# An antibody Fv against a Notoacmeibacter DUF192 protein

A lone tryptophan sits in a loop of the target, a DUF192 domain-containing protein from Notoacmeibacter. The site around it takes in several arginines, a short helix and the proline-rich N-terminal stretch.

Target sequence: MPAPGEPMILSTDPVPLTVEGRDDIAIMVEIATTPVETAAGLMFRKQMDNDHGMLFAFDRESRRSFWMRNTVMPLDIIFVRADGKVDSIRRGKPLDETPLRSDGKVRYVLELKAGQADAFGIEDGVVLRHPVIGG

Starting Fv: VH: QVQLVQSGAEVKKPGASVKVSCKASGYNIIYDALNWMRQAPGQGLEWMGWIDEFKDDIKYADKFQGRVTFTLDTSISTAYMELSRLRSDDTAVYYCARLEIEYLFFYYWGQGTLVTVSS VL: DVVMTQSPLSLPVTLGQPASISCRSSQSLVYSSGLTYLHWYLQKPGQSPQLLIYKVSNRVSGVPDRFSGSGSGTDFTLKISRVEAEDVGVYYCMQAYGNSMTFGQGTKLEIK

This is the structural model for those sequences.
Amino acid sequence: MPAPGEPMILSTDPVPLTVEGRDDIAIMVEIATTPVETAAGLMFRKQMDNDHGMLFAFDRESRRSFWMRNTVMPLDIIFVRADGKVDSIRRGKPLDETPLRSDGKVRYVLELKAGQADAFGIEDGVVLRHPVIGG
Amino acid sequence: QVQLVQSGAEVKKPGASVKVSCKASGYNIIYDALNWMRQAPGQGLEWMGWIDEFKDDIKYADKFQGRVTFTLDTSISTAYMELSRLRSDDTAVYYCARLEIEYLFFYYWGQGTLVTVSS
Amino acid sequence: DVVMTQSPLSLPVTLGQPASISCRSSQSLVYSSGLTYLHWYLQKPGQSPQLLIYKVSNRVSGVPDRFSGSGSGTDFTLKISRVEAEDVGVYYCMQAYGNSMTFGQGTKLEIK
């Protein structure tokens, strides 16, 4: 049997993700875009700083499902439209494979430690900014 | 027990399309990304791309962009790879394989499907 | 895309002798965590590829300990300490770092 899975840790992007209208917020992100990166995500990650997250970027808007398979940290899963506007937010329970679905079509997903969406004032309709978020 | 069983060999003319099937058993095909590779006679393995139905994420290798389409029919647990505008250098054995997300490798492979493109 | 280059492409070996296969990537395969998703496969004649070594040096269960993997960054090696008849086939390295998952060209191991 292969060894247990290990967390994939990406380079932190030098530009922070920000919240429109909140100059006091800077979120450091790892950016997942490749097949391997988007498949692995935060699986097996045991800890992460409160101001750190993972930003998933896809090629198109679509209604998307995410889950907590192999994911031991509780997460806020933030579904984001192509224009950067938050579509919906879900709380991910560790190891729970129940599908967590966006309300509408999204092109990005931001994963933060559970509670950090609230701490940063991120809710439906809030606009997130980052160079990766186009348009 | 995880198994991937592919459709049988095909002979096609240049300009046609081919659709290779890969039927999965022993797991739910929705929840694991399925990858397609090919191997021309006497040549090495070449990754064609993948489909992750759960996240609705499909990626095609640049070489095949615009000519290949991956689909799933979840009601019969079957994935499909369709390659259009076939050329003689598309003659190959085509494989499906499941990405083992815990380790990011391919452990379970289909048996391969020979596609021959000839005039 | 990441290009994987294997050498040699043909490897005739006398039974019982060691064999060594090199794999070089066009860019570093190391994530910030130190993890390297570089895997080795064997394709025996008429069969689908089978996984031998994952993440550079980890043997899959059931793979004999005469197989070992090593390397870092851009340079990776698969070694067989004593080649047996059952080892014949084509060996591939594969990377899972870049936008594509890419294989080396393959090394055909044959018994002289």
């Amino acid at each position: 049997m292969p060894a247990p899975g290990e967390p994939m840790i990406l380079s932190t992007d030098p530009v922070p993700l920000t919240v429109e209208g909140r100059d006091d917020i800077a979120i450091m992100v790892e950016i997942a875009t490749t097949p391997v990166e988007t498949a692995a995500g935060l699986m097996f990650r045991k800890q992460m700083d409160n101001d750190h997250g993972m930003l998933f970027a896809f090629d198109r808007e679509s209604r998307r499902s995410f889950w907590m398979r192999n994911t031991v940290m509780p997460l806020d899963i933030i579904f984001v439209r192509a224009d950067g506007k938050v579509d919906s937010i879900r709380r991910g329970k560790p190891l729970d494979e129940t599908p967590l679905r966006s309300d509408g079509k999204v092109r990005y997903v931001l994963e933060l430690k559970a509670g950090q969406a609230d701490a940063f004032g991120i809710e439906d309709g809030v606009v997130l900014r980052h160079p990766v978020i186009g348009g | 027990q995880v198994q991937l069983v592919q459709s049988g060999a095909e002979v096609k003319k240049p300009g046609a399309s081919v659709k290779v099937s890969c039927k999965a058993s022993g797991y739910n095909i929705i929840y694991d990304a399925l990858n397609w590779m090919r191997q021309a006679p006497g040549q090495g393995l070449e990754w064609m791309g993948w489909i992750d139905e759960f996240k609705d994420d499909i990626k095609y290798a640049d070489k095949f962009q615009g000519r290949v389409t991956f689909t799933l029919d979840t009601s019969i647990s079957t994935a499909y790879m369709e390659l259009s505008r076939l050329r003689s250098d598309d003659t190959a054995v085509y494989y499906c394989a499941r990405l083992e997300i815990e380790y990011l490798f391919f452990y379970y492979w289909g048996q391969g499907t020979l596609v021959t493109v000839s005039s | 895309d990441v290009v994987m280059t294997q050498s040699p492409l043909s490897l005739p070996v006398t039974l019982g002798q060691p064999a060594s296969i090199s794999c070089r990537s066009s860019q570093s395969l190391v994530y910030s965590s130190g993890l390297t998703y570089l895997h080795w496969y064997l394709q025996k004649p008429g069969q689908s590829p089978q996984l031998l070594i994952y993440k550079v040096s980890n043997r899959v269960s059931g793979v004999p300990d005469r197989f070992s993997g090593s390397g870092s960054g851009t340079d990776f090696t698969l070694k067989i300490s004593r080649v047996e008849a059952e080892d014949v086939g084509v060996y591939y390295c594969m990377q899972a770092y870049g936008n594509s998952m890419t294989f080396g060209q393959g090394t055909k191991l044959e018994i002289k």

Binder residues carry H: for the heavy chain or L: for the light, target residues have no prefix, and numbering is sequential along each chain. All structures and binding effects here are computed, and would take experiments to confirm. Each variant is built on and compared with the template, the best design so far.

## CDR-H3 beside F44

Variant 1. Introducing H:E102A+L:A96G is predicted to lower binding sharply. In the template, H:E102 of CDR-H3 rests against F44 and hydrogen-bonds to N70, while L:A96 of CDR-L3 grazes V36. Both changes remove side-chain atoms, but the variant has no reliable pose to show which loss matters.

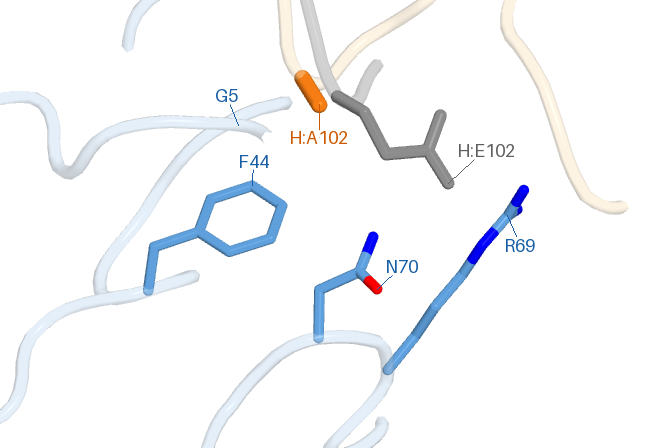
H:E102A is laid onto the template's pose, with the old side chain gray, the new one orange, and target residues G5, F44, R69 and N70 blue. Throughout, dashed lines are the polar contacts of just the one model drawn; a bond that most other predictions lack is treated as absent in the text.

Variant 2. The sequence containing H:I101M+H:E102L is modelled to bind more loosely. Methionine keeps the isoleucine's contact with A39 but not with M43. Leucine lies against F44 and N70, yet its side chain cannot hydrogen-bond. H:Y31 also loses its backbone hydrogen bond to R69, and a new contact between L:Y31 and E37 apparently does not compensate.

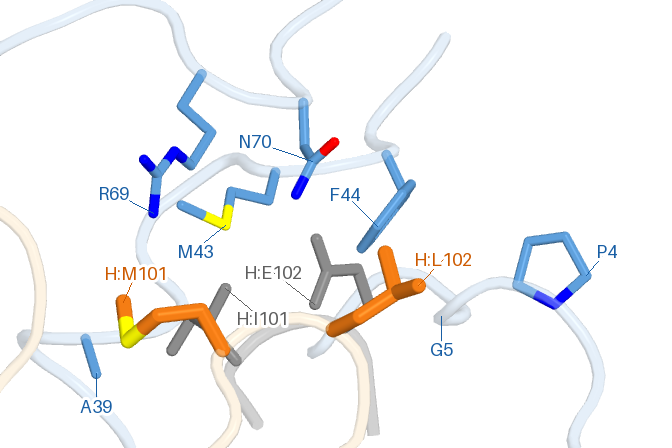
H:I101M+H:E102L is shown with A39, M43, F44, R69 and N70.

## CDR-H2 and the light-chain tyrosines

Variant 3. Predicted consequence of H:F54G+H:D57P+H:L99Y: greatly weakened binding. In the template's CDR-H2, H:F54 spreads over S65, F66, W67 and P99, and H:D57 hydrogen-bonds to T38 and touches F58. H:L99 of CDR-H3 only brushes A39. The variant cannot be placed with confidence, so the missing ring, a proline-constrained backbone and crowding by tyrosine all remain possible causes.

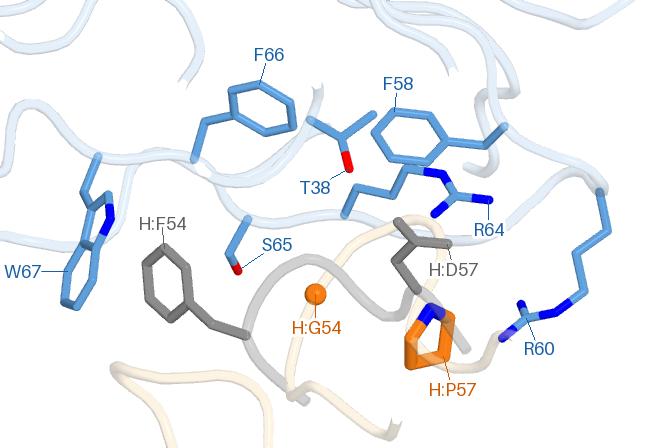
H:F54G+H:D57P is laid onto the template's pose near T38, F58, S65, F66 and W67.

Variant 4. Introducing L:Y31L+L:Y54I is expected to lower binding severely. L:Y31 of CDR-L1 covers M8 and L10 in the template, and framework residue L:Y54 meets P2 and A3, hydrogen-bonding to the A3 backbone. The replacements are hydrophobic but lack the ring and hydroxyl. The N-terminal stretch may need those features, though no dependable pose emerges to check this.

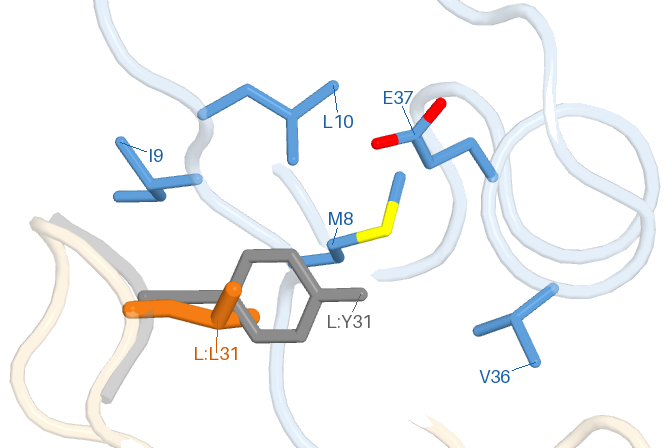
L:Y31L appears beside M8, I9, L10, V36 and E37.

Variant 5. The sequence containing H:D56Y is predicted to bind about as tightly as the template. The CDR-H2 aspartate forms a salt bridge with R60, a hydrogen bond to S62, and backbone hydrogen bonds to R60 and R64. Tyrosine keeps the R64 bond, hydrogen-bonds to R60 and leans on R60 and S62. Elsewhere, H:Y103 leaves P4 and L:K55 loses its salt bridge with E6. Packing seems able to stand in for charge here, but the change is not kept.

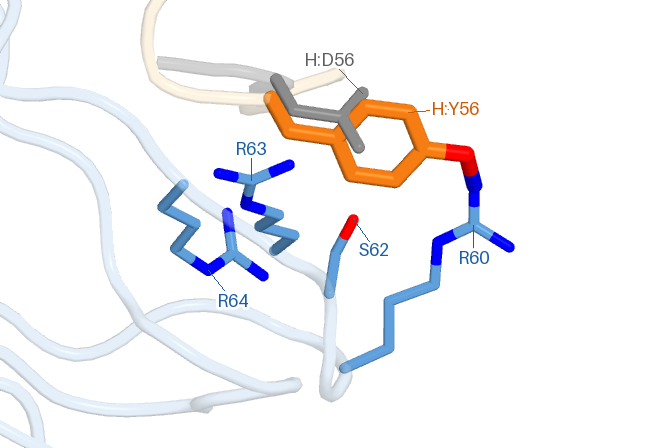
H:D56Y is drawn with R60, S62, R63 and R64.

## CDR-H1, CDR-L1 and the target helix

Variant 6. Predicted consequence of H:Y31E+L:S32V: strengthened binding. In CDR-H1, glutamate touches W67 as tyrosine does and forms a salt bridge with R69, where tyrosine has a backbone hydrogen bond. It also sits near the like-charged E97. In CDR-L1, valine keeps the backbone pairing with I9 and trades serine's hydrogen bond to the S11 backbone for packing that extends from I9 to L10 and S11. Either change could supply the gain, and both enter the template.

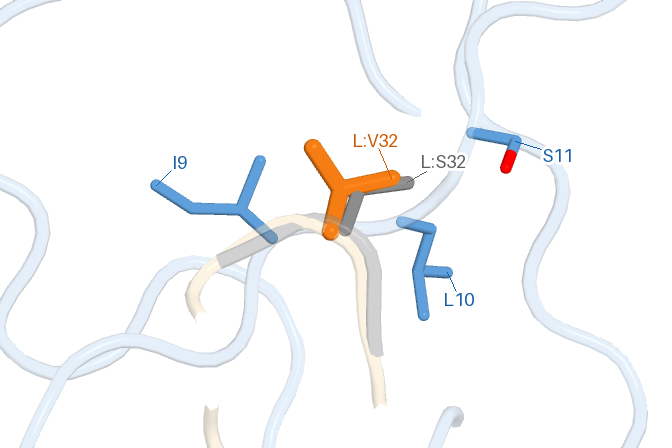
L:S32V is shown alongside I9, L10 and S11.

Variant 7. Introducing H:D57N+L:L35Y is computed to lower binding. In this template H:D57 only lies against F58; asparagine does the same and adds a hydrogen bond to T38. Tyrosine in CDR-L1 meets E6, as leucine does. Although H:I101 gains A40, H:W47 parts from P35, H:D56 from S62, and H:K59 from the T33 backbone. The cost may lie in these indirect shifts, since the contacts at the changed positions do not explain it.

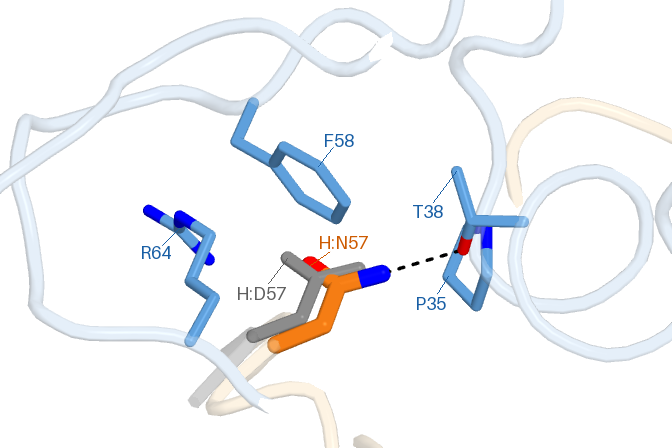
H:D57N appears among P35, T38, F58 and R64.

Variant 8. The sequence containing H:L104F is predicted to bind more tightly. Leucine at this CDR-H3 position rests on V36 alone, whereas phenylalanine extends along the helix to A39 and A40. Small alanine side chains plausibly leave a shallow hydrophobic surface that a flat ring can cover. Around it, H:I101 releases A39, H:D57 hydrogen-bonds to T38, and L:L35 replaces L:Y37 on M8. The change joins the template.

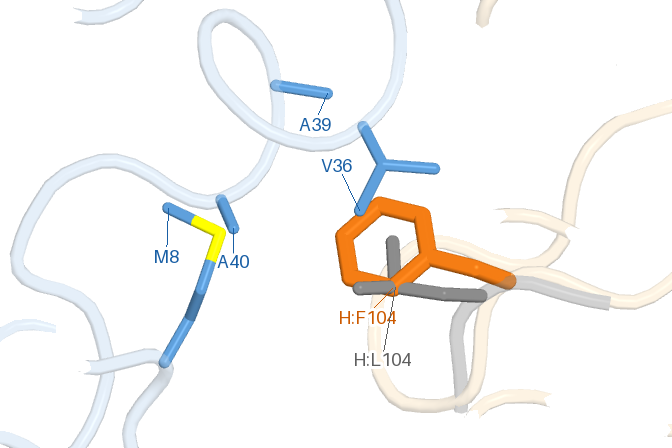
H:L104F is drawn with M8, V36, A39 and A40.

Variant 9. Modelled consequence of H:E102R+H:F104V: much weaker binding. Arginine touches P4 and F44 but lacks glutamate's hydrogen bond to N70. Valine holds only V36, giving up A39 and A40, although H:I101 returns to A39. Uncovering the helix probably contributes, but its effect cannot be separated from the charge reversal.

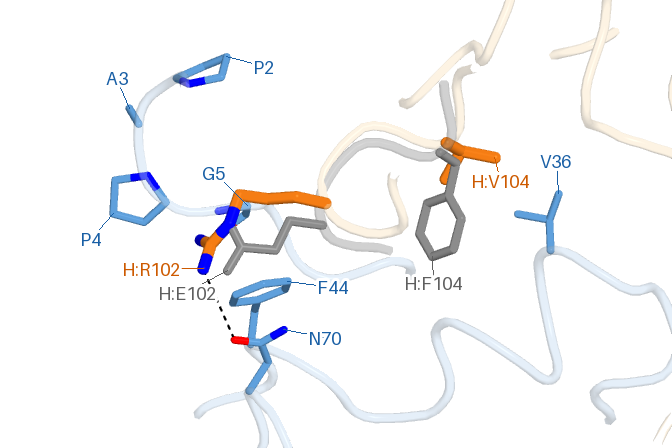
H:E102R+H:F104V is shown with P4, V36, F44 and N70.

## Around R69 and V36

Variant 10. Introducing H:D32Y is expected to leave binding roughly intact. The CDR-H1 aspartate forms a salt bridge with R69, which tyrosine only skims, and H:Y103 gains a hydrogen bond to the P4 backbone. The bridge may be dispensable because H:E31 also pairs with R69. The template stays as it is.

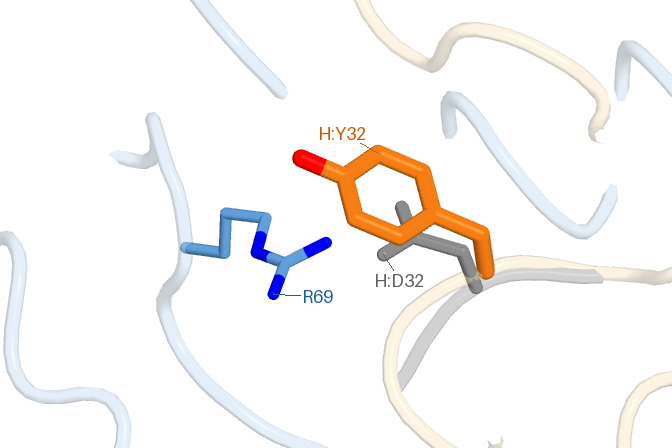
H:D32Y is drawn next to R69.

Variant 11. The sequence containing H:D32Y+H:E53P+L:A96L is modelled to bind more tightly. H:D32Y again gives up its salt bridge, and neither glutamate nor proline at H:53 in CDR-H2 steadily contacts the target. Leucine at L:96 settles against V36, which alanine hardly reaches. L:M101 gains P35, while L:Y54 leaves P2.

Since H:D32Y alone is about neutral, fuller packing on the helix or a stiffer CDR-H2 is the likelier cause, though neither is isolated. All three changes enter the template.

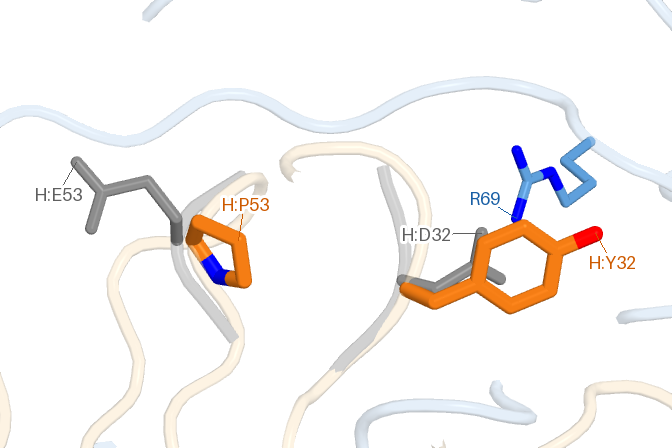
H:D32Y+H:E53P is shown with R69.

## The aromatic contacts and H:K55

Variant 12. Predicted consequence of H:W50Y+H:F54D+H:D56E: greatly weakened binding. Tyrosine at H:50 in CDR-H2 keeps P35 but loses A39. Aspartate at H:54 hydrogen-bonds to W67 and through the backbone to S65, but abandons F66 and P99. Glutamate at H:56 keeps the R64 backbone bond and moves its salt bridge from R60 to target R101.

R69 also exchanges its bridge with H:E31 for a hydrogen bond to H:Y32. The new polar contacts appear to be a poor substitute for broad aromatic packing.

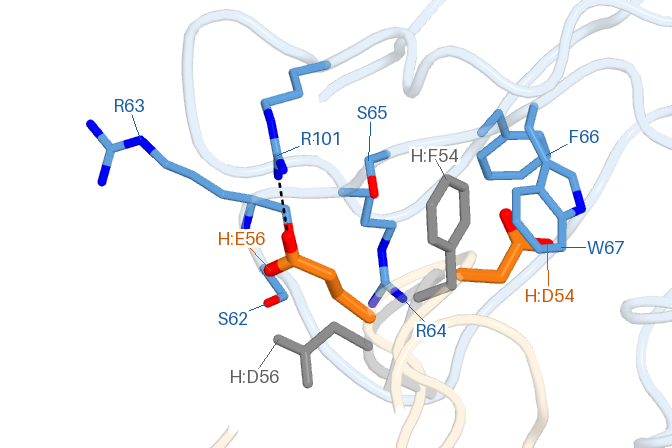
H:F54D+H:D56E appears with R63, R64, S65, F66, W67 and R101.

Variant 13. Introducing H:F104K+L:N99Y is predicted to lower binding steeply. The template's H:F104 covers V36, A39 and A40, while L:N99 of CDR-L3 lightly touches T33, T34 and P35. Burying lysine on that nonpolar patch should be costly, and tyrosine may crowd the start of the helix. Without a trustworthy pose, both ideas are conjecture.

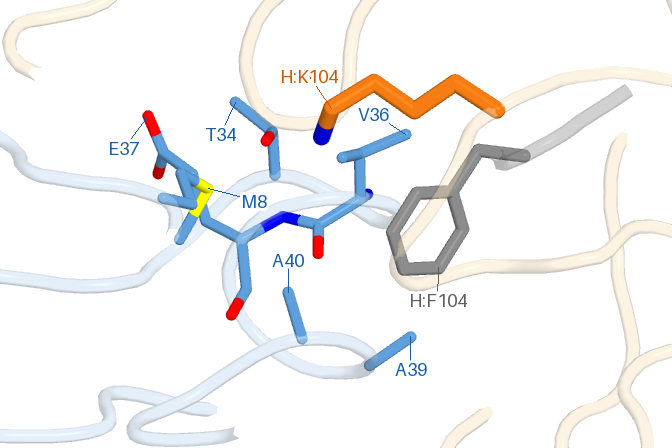
H:F104K is laid onto the template's pose beside M8, V36, E37, A39 and A40.

Variant 14. The sequence containing H:K55R+H:F104L is computed to bind more loosely. Arginine in CDR-H2 keeps lysine's contact with F66 and backbone bond to R64, adding a hydrogen bond to the T38 backbone. Leucine makes only glancing contact with M8 and the helix patch that phenylalanine covers. Among other shifts, H:E102 regains its bond to N70 and L:K55 loses its bridge with E6. Given variant 8, the missing ring is the likelier cause.

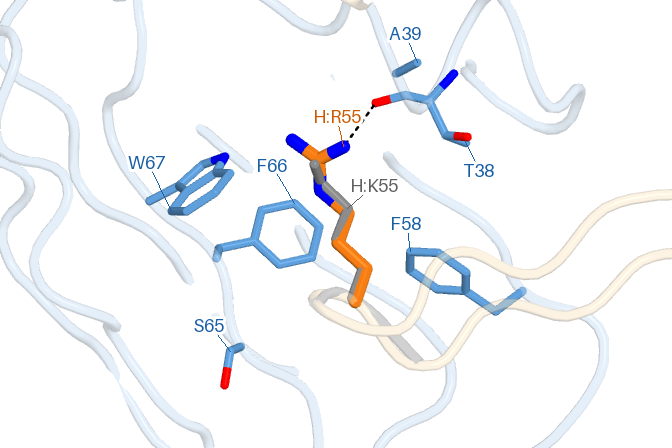
H:K55R is shown with T38, A39, F58 and F66.

Variant 15. Predicted consequence of H:K55P: much weaker binding. Proline retains lysine's F66 contact and R64 backbone bond, and adds F58. The losses lie elsewhere: the salt bridges from H:E31 to R69 and from H:D56 to R60, and the contact of H:I101 with M43. Proline's restricted backbone may reshape CDR-H2 and shift how the heavy chain sits.

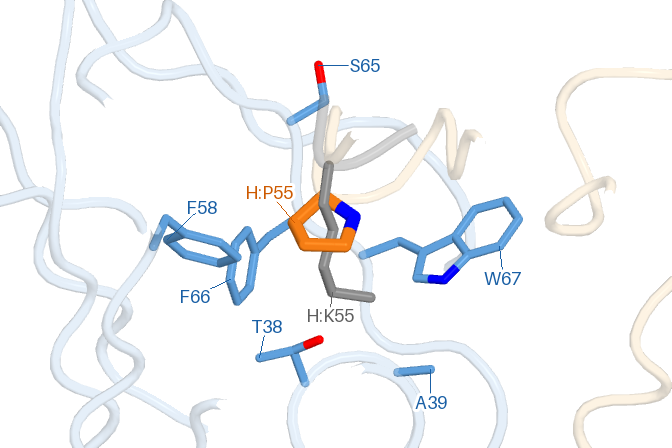
H:K55P is shown with T38, A39, F58 and F66.

## The whole interface

The best design is variant 11, which differs from the start by H:Y31E+H:D32Y+H:E53P+H:L104F+L:S32V+L:A96L. Its predicted binding is far better than that of the starting Fv, and its interface is modelled with confidence.

Final Fv: VH: QVQLVQSGAEVKKPGASVKVSCKASGYNIIEYALNWMRQAPGQGLEWMGWIDPFKDDIKYADKFQGRVTFTLDTSISTAYMELSRLRSDDTAVYYCARLEIEYFFFYYWGQGTLVTVSS VL: DVVMTQSPLSLPVTLGQPASISCRSSQSLVYVSGLTYLHWYLQKPGQSPQLLIYKVSNRVSGVPDRFSGSGSGTDFTLKISRVEAEDVGVYYCMQLYGNSMTFGQGTKLEIK

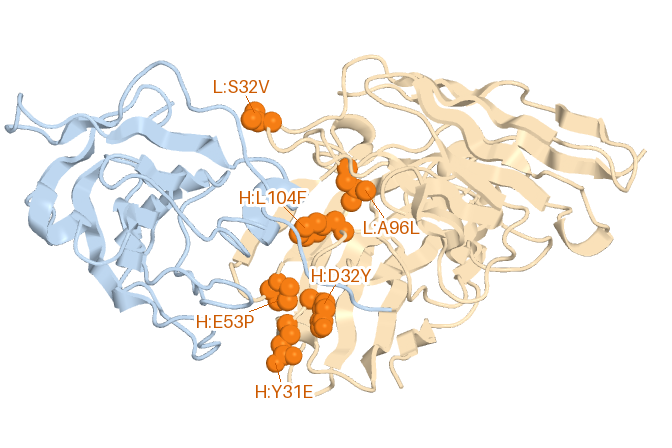
The final complex shows the target in pale blue and the binder in pale orange, with side chains that differ from the start as orange spheres.

The predictions favor hydrophobic cover for the target helix. The clearest case is phenylalanine at H:104 across V36, A39 and A40, accompanied by H:W50 on P35 and A39 and leucine at L:96 on V36. Grouped changes also point, less certainly, to an aromatic ring at H:54 against F66 and W67, glutamate at H:31 near R69, and H:I101 and H:E102 on M43 and F44. Along the N-terminal stretch, they support keeping L:Y31 and L:Y54, with valine at L:32.

The salt bridges from H:32 and H:56 look negotiable, as each position accepts tyrosine at little predicted cost. Proline depends on position: it is accommodated at H:53 but strongly disfavored at H:55. The predictions also argue against smaller or charged side chains at H:104, and against trading aromatic packing for extra hydrogen bonds.